Side-chain swaps in a minibinder against bacterial 8-oxo-dGTP diphosphatase

The target is a bacterial 8-oxo-dGTP diphosphatase: MAAGCIPAEGADTPATGLASDPTPSPARRIAVVAGILWDGERFLAVERPEGKPQAGFWEFPGGKIEPGEAPADALTRELREELGVTPVQATFWRTVRHDYPHLSVELHFFHVTGFTGTVTALEGHRFAWLTWDEAMRLPFLEADLPLVADLRDGPGTGQGTGQGQDTDG

The starting design is a 74-residue minibinder: MPFLDPEAAEFFRKLLEKPISPEMRRDIRRFLAIRRAAIEAGVMTPEAEREMERLLDRIYEAHADFEFGGGKSR

The predicted pose of the binder on its target:
Amino acid sequence: MAAGCIPAEGADTPATGLASDPTPSPARRIAVVAGILWDGERFLAVERPEGKPQAGFWEFPGGKIEPGEAPADALTRELREELGVTPVQATFWRTVRHDYPHLSVELHFFHVTGFTGTVTALEGHRFAWLTWDEAMRLPFLEADLPLVADLRDGPGTGQGTGQGQDTDG
Amino acid sequence: MPFLDPEAAEFFRKLLEKPISPEMRRDIRRFLAIRRAAIEAGVMTPEAEREMERLLDRIYEAHADFEFGGGKSR
Repeated sequence: MAAGCIPAEGADTPATGLASDPTPSPARRIAVVAGILWDGERFLAVERPEGKPQAGFWEFPGGKIEPGEAPADALTRELREELGVTPVQATFWRTVRHDYPHLSVELHFFHVTGFTGTVTALEGHRFAWLTWDEAMRLPFLEADLPLVADLRDGPGTGQGTGQGQDTDG
Repeated sequence: MPFLDPEAAEFFRKLLEKPISPEMRRDIRRFLAIRRAAIEAGVMTPEAEREMERLLDRIYEAHADFEFGGGKSR
């Protein structure tokens, strides 16, 4: 608190008089799913393309969970759309929440240790099969850095089965 | 109303300091400009309210994409 913030007691400007003091609005909620695909000790990451915010940064494949959609169903839909693969062995890993004024974002991460199909950049994004050491040297999205750090020891079970995967990693 | 909440406005101003997309930057600046004009005029027109709601939806969507990804592209 010392370097970045000095509390300003009573320093804020009063309400303008447009209406009565603001009534808090319900927080808007956004839910996102992401899949960490494994091939042995390597995991798959995708690079944000030119023209998108933070182009050149790396992230995990996934996307928004639609209203009424279960996270596992969203994972399947997103992986099919982005990579052309269907998960057949996916394990929930963790939920990460971020709260902002009037917005809450909830991320659902899955380990995908088995899938059918061949990873294909259907949306034109670059992808790479990374060891942990390689991943730690790449510019991942800031929100993903703690998760990447936690991937060092794999998906937490004794897999090592490179199920159905033929990529150029 | 999130339109007038000074904490939300400050959060949006902080987002402008990040390397967000030009579109998101324009949306935030427009949101804050409409908010400022409404405060100075003491009135929020229905047209301004509708536009601010549209901008808010776009800004929150873009913020989630910026911070957390999701893989969606054009």

All structures and effects on binding described here are computed, and none has been tested by experiment.

The first mutant, F11->R/Y60->L, is predicted to bind more loosely than the starting design, which remains the running best. In that design, binder F11 rests against target Y100 and P101. Binder Y60 lies against target R28, H102 and L103 and hydrogen bonds to the backbone of P101. The mutant cannot be placed reliably on the target, so its contacts are unknown. Losing two aromatic rings plausibly costs packing, but neither swap can be blamed alone.

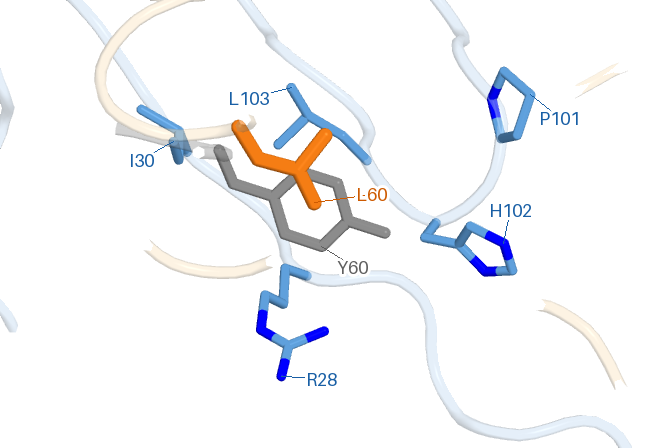
Y60->L is shown with the old side chain in gray, the new one in orange, and target R28, I30, P101, H102 and L103 in blue. These views use one predicted model apiece and draw its polar contacts as dashes; the text counts only contacts that most of the models share.

For A8->L, predicted affinity rises sharply relative to the running best. In the binder's first helix, A8 only grazes target P101 and H102, whereas leucine packs against P101, and the binder shifts its position. The longer nonpolar side chain probably reaches a proline ring that a methyl group cannot cover. L8 is carried forward.

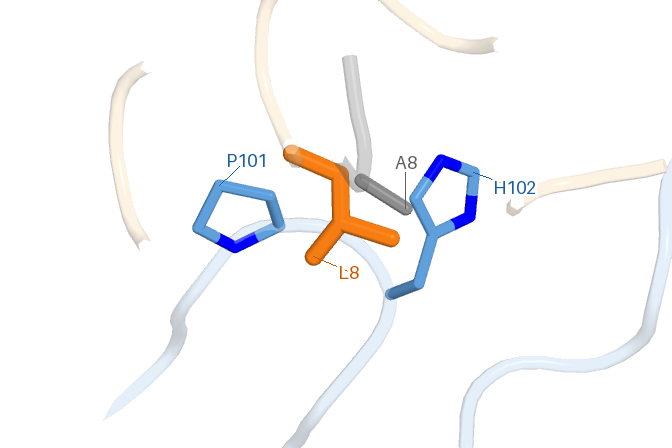
A8->L is shown beside target P101 and H102.

With Y60->F in place, the modelled binder appears to outbind the running best by a wide margin. The ring, in the third helix, still packs against target R28, H102 and L103, but the hydrogen bond to the P101 backbone goes with the hydroxyl. Elsewhere, binder E7 gains contact with target P101, and binder L8 with target H102. Removing the hydroxyl may let the first helix settle against this loop, a fit worth more than the hydrogen bond. F60 is kept.

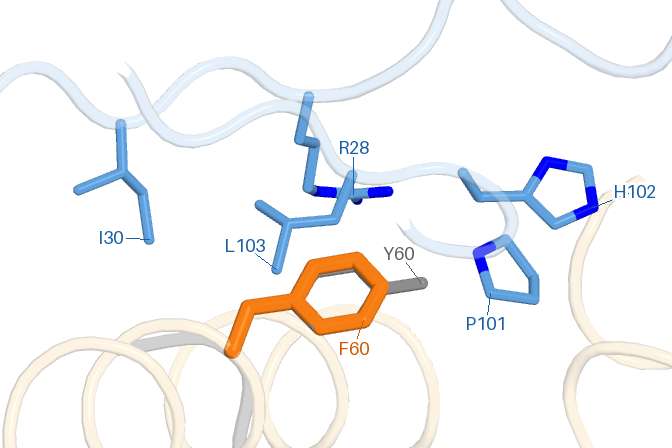
Y60->F is shown among target R28, I30, P101, H102 and L103.

The S73->A mutant and the running best are predicted to bind about equally. S73, in the binder's tail, only brushes target K52, and alanine finds no lasting partner. There seems to be little to lose, and serine stays.

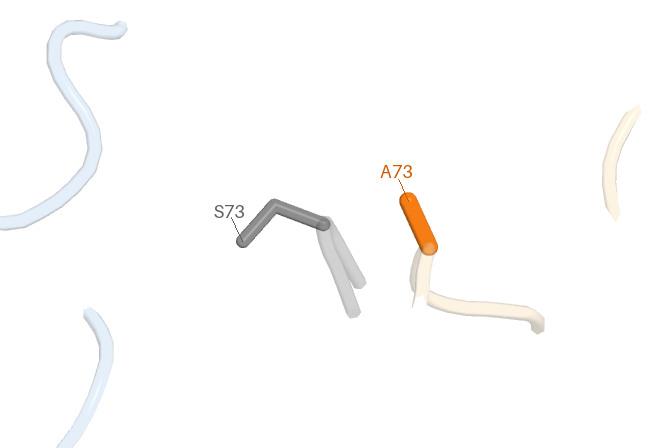
S73->A is shown with the old binder laid onto the new pose and no target residue near enough to draw.

F11->H is expected to make the binder looser than the running best. Histidine still meets target Y100 and P101, but its smaller, more polar ring may suit their nonpolar faces less well. The third helix also changes partners: binder E53 and L56 lose contact with target R28, binder E61 forms a salt bridge to it, and binder H63 reaches target L103. F11 is retained.

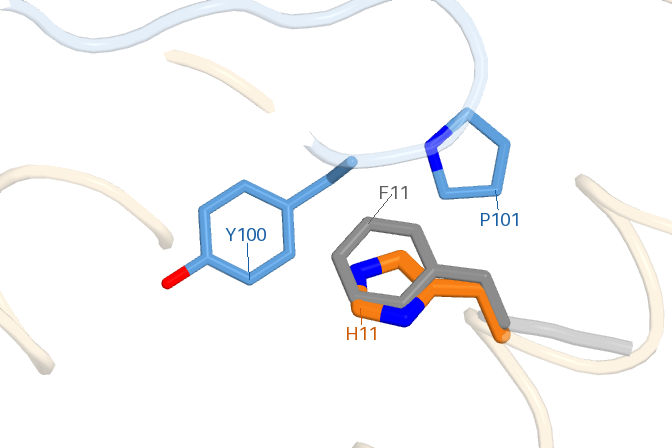
F11->H is shown against target Y100 and P101.

For E7->N/F68->L, computed affinity falls below that of the running best. Binder position 7 touches target P101 before and after. Binder F68 occupies a pocket lined by target H98, Y100, V105, L107 and A143, and leucine no longer reaches Y100 or A143. An underfilled pocket is the likelier cause, although this mutant does not separate the swaps. Neither is kept.

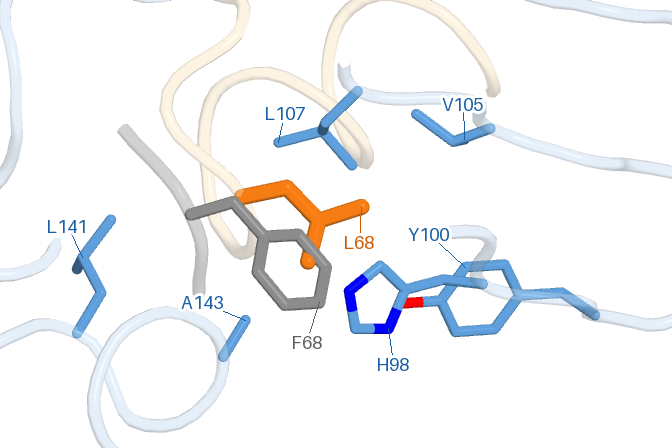
F68->L is shown among target H98, Y100, V105, L107, L141 and A143.

With M1->S/A64->V in place, the binder is predicted to outbind the running best. Its first residue has no stable contact in either form. In its third helix, V64 keeps the packing of alanine against target I30 and V105 and adds target K64. The extra methyl groups plausibly fill space beside the lysine's hydrocarbon stem, though valine's contribution is not isolated. Both swaps join the running best.

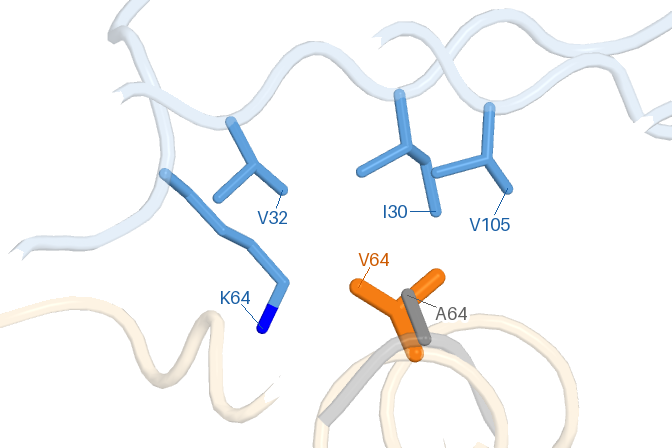
A64->V is shown with target I30, V32, K64 and V105.

Set against the running best, K72->E binds about the same in the model. Binder K72 has no regular partner, and glutamate only skims target K52, while binder E61 gains a salt bridge to target R28. Such charge pairs may bring little where water competes for them. The swap is dropped.

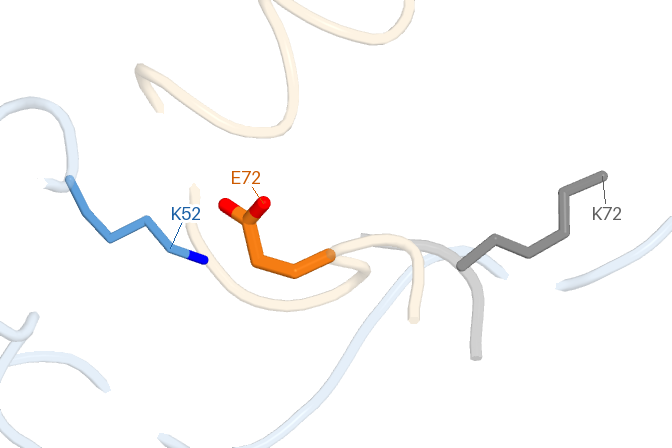
K72->E is shown near target K52, with the old binder superimposed on the new pose.

G70->Y/S73->D is predicted to leave the binder neither tighter nor looser than the running best. Binder G70 makes only glancing contact, whereas tyrosine lies against target V32, A34, G62, G63 and L107, and binder D65 gains salt bridges to target R48 and K52. However, binder position 73 gives up the hydrogen bond that serine now makes to target E78, and binder V64 loses contact with target K64. Gains and losses may cancel, and neither swap is adopted.

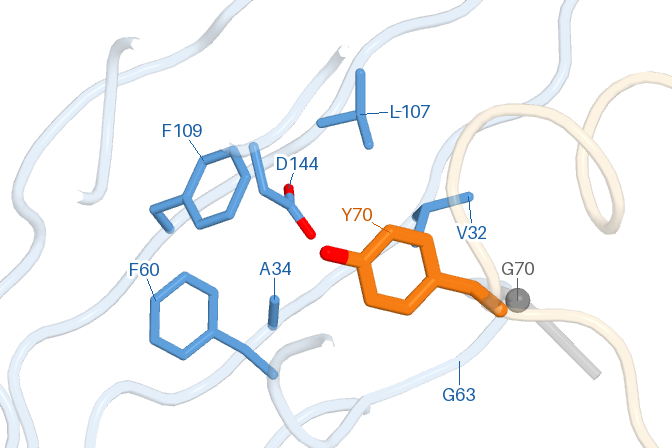
G70->Y is shown with target V32, A34, F60, G63, L107, F109 and D144.

For L8->R/F66->N, predicted affinity drops far below that of the running best. Arginine keeps contact with target H102 but loses P101, and binder P2 comes away from H102. Binder F66 packs against target P53 and Q54, while asparagine packs only against P53, although its backbone keeps a hydrogen bond to Q54 and adds one to target R48. Both swaps trade nonpolar surface for polar groups, and either or both could explain the loss. L8 and F66 remain.

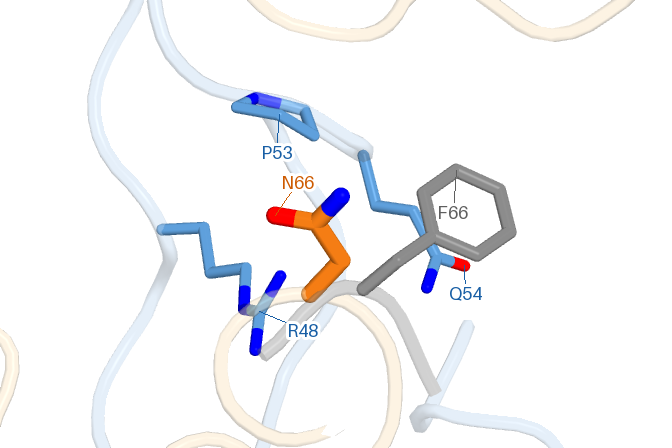
F66->N is shown beside target R48, P53 and Q54.

With P2->E in place, the modelled binder appears to match the running best. Binder P2 sits against target S25 and H102. Glutamate keeps H102 and exchanges the S25 contact for a salt bridge to target R28, apparently an even trade. Proline stays.

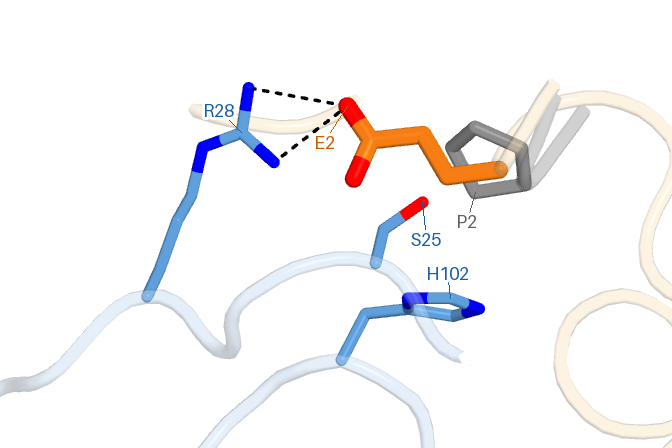
P2->E is shown with target S25, R28 and H102.

The D57->P mutant and the running best have about the same computed affinity. Binder D57 forms a salt bridge with target R28, which proline hardly reaches, and the binder's placement shifts. Proline also tends to disturb a helix, so the contacts do not readily explain this tolerance. D57 is retained.

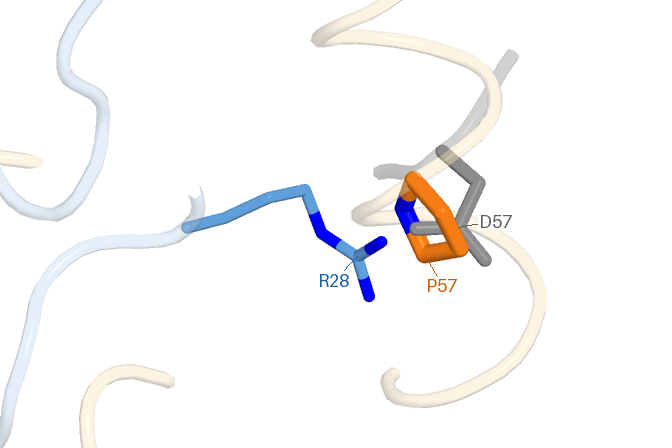
D57->P is shown next to target R28.

S73->D alone is expected to make binding neither tighter nor looser than in the running best. The hydrogen bond from binder S73 to target E78 disappears, and aspartate holds no other contact. That bond, made from a probably mobile tail, seems to contribute little. The running best is unchanged.

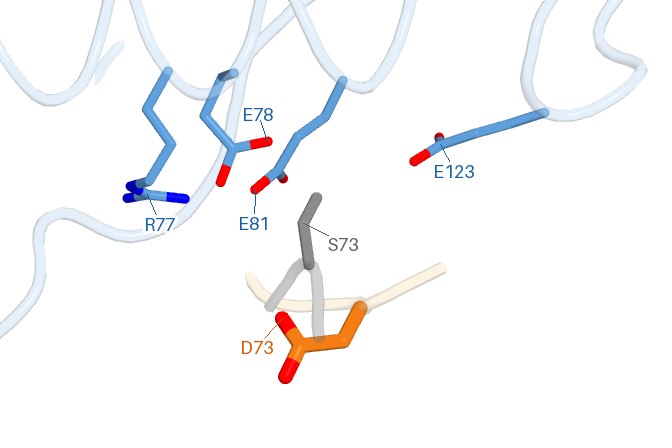
S73->D is shown with target R77, E78, E81 and E123.

For E17->R, predicted affinity stays level with the running best. Neither side chain at this position in the binder's first helix engages the target consistently, which probably explains why reversing the charge matters so little. E17 stays.

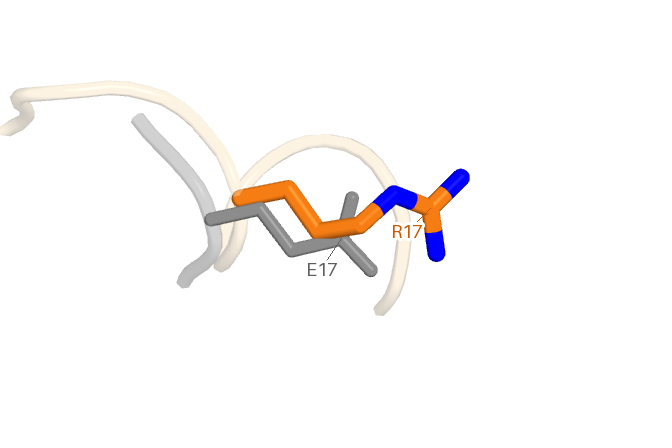
E17->R is shown with no target residue close enough to draw.

With F68->I in place, the binder is predicted to underperform the running best. Like leucine, isoleucine keeps target H98, V105 and L107 but loses Y100 and A143. Here the swap stands alone, supporting the inference that this pocket needs the reach and flat face of the ring as well as its hydrophobicity. F68 is kept.

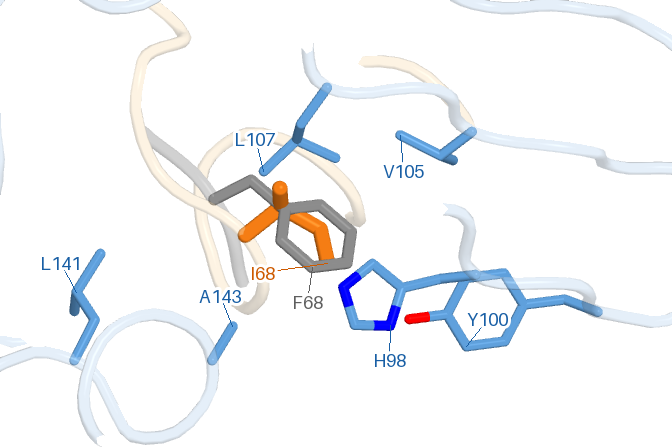
F68->I is shown among target H98, Y100, V105, L107, L141 and A143.

Compared with the running best, K72->R binds about the same in the model. Lysine at this binder position has no settled contact, and arginine only grazes target E123, presumably too lightly for the opposite charges to help. The swap is not taken up.

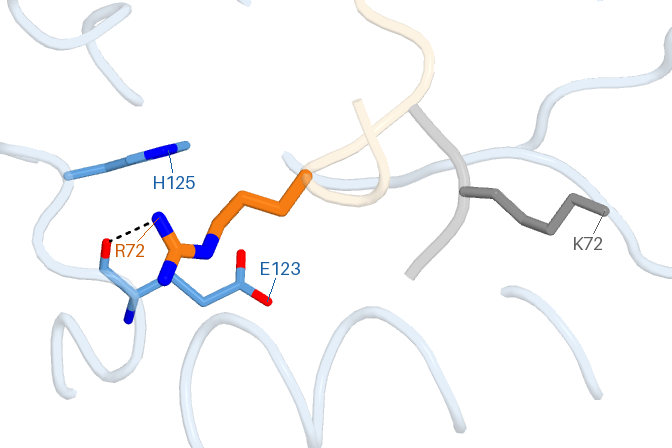
K72->R is shown near target E123 and H125, with the old binder overlaid on the new pose.

P2->D is predicted to make the binder neither tighter nor looser than the running best. Aspartate preserves the packing against target S25 and H102 and adds hydrogen bonds to the side chain and backbone of S25. These may merely replace bonds to water, and binder P2 remains.

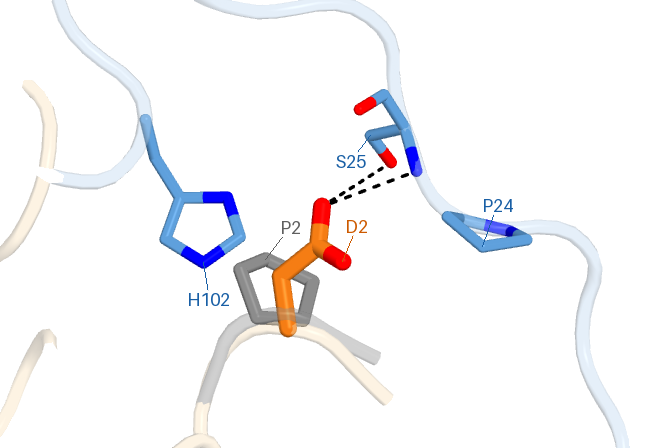
P2->D is shown with target P24, S25 and H102, with the old binder laid onto the new pose.

The best design overall carries M1->S/A8->L/Y60->F/A64->V, has a confidently modelled interface, and is predicted to bind far more tightly than the start: SPFLDPELAEFFRKLLEKPISPEMRRDIRRFLAIRRAAIEAGVMTPEAEREMERLLDRIFEAHVDFEFGGGKSR

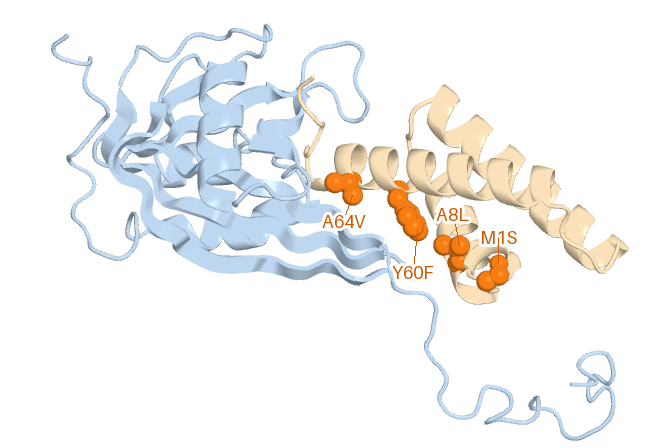
The whole final complex is shown with the target in pale blue, the binder in pale orange, and the side chains that differ from the start as orange spheres.

Against this target, the predictions favor well-fitted nonpolar side chains around target residues Y100 to L103. The binder does best with leucine at 8 and phenylalanine at 11 against target P101, and with phenylalanine in preference to tyrosine at 60. Phenylalanine at 68 fills the pocket between target H98, Y100, V105, L107 and A143. Valine at 64, against target I30, K64 and V105, and phenylalanine at 66, against target P53 and Q54, also appear favorable, though each is tested only alongside another swap.

The predictions argue against small or polar side chains facing target P101 from binder positions 8 and 11, and against aliphatic replacements for the ring at 68. Swaps at binder positions 2, 17, 57, 72 and 73 change little, even when a salt bridge or hydrogen bond comes or goes, so the models favor fitting the nonpolar center of the interface over adding polar contacts at its edge.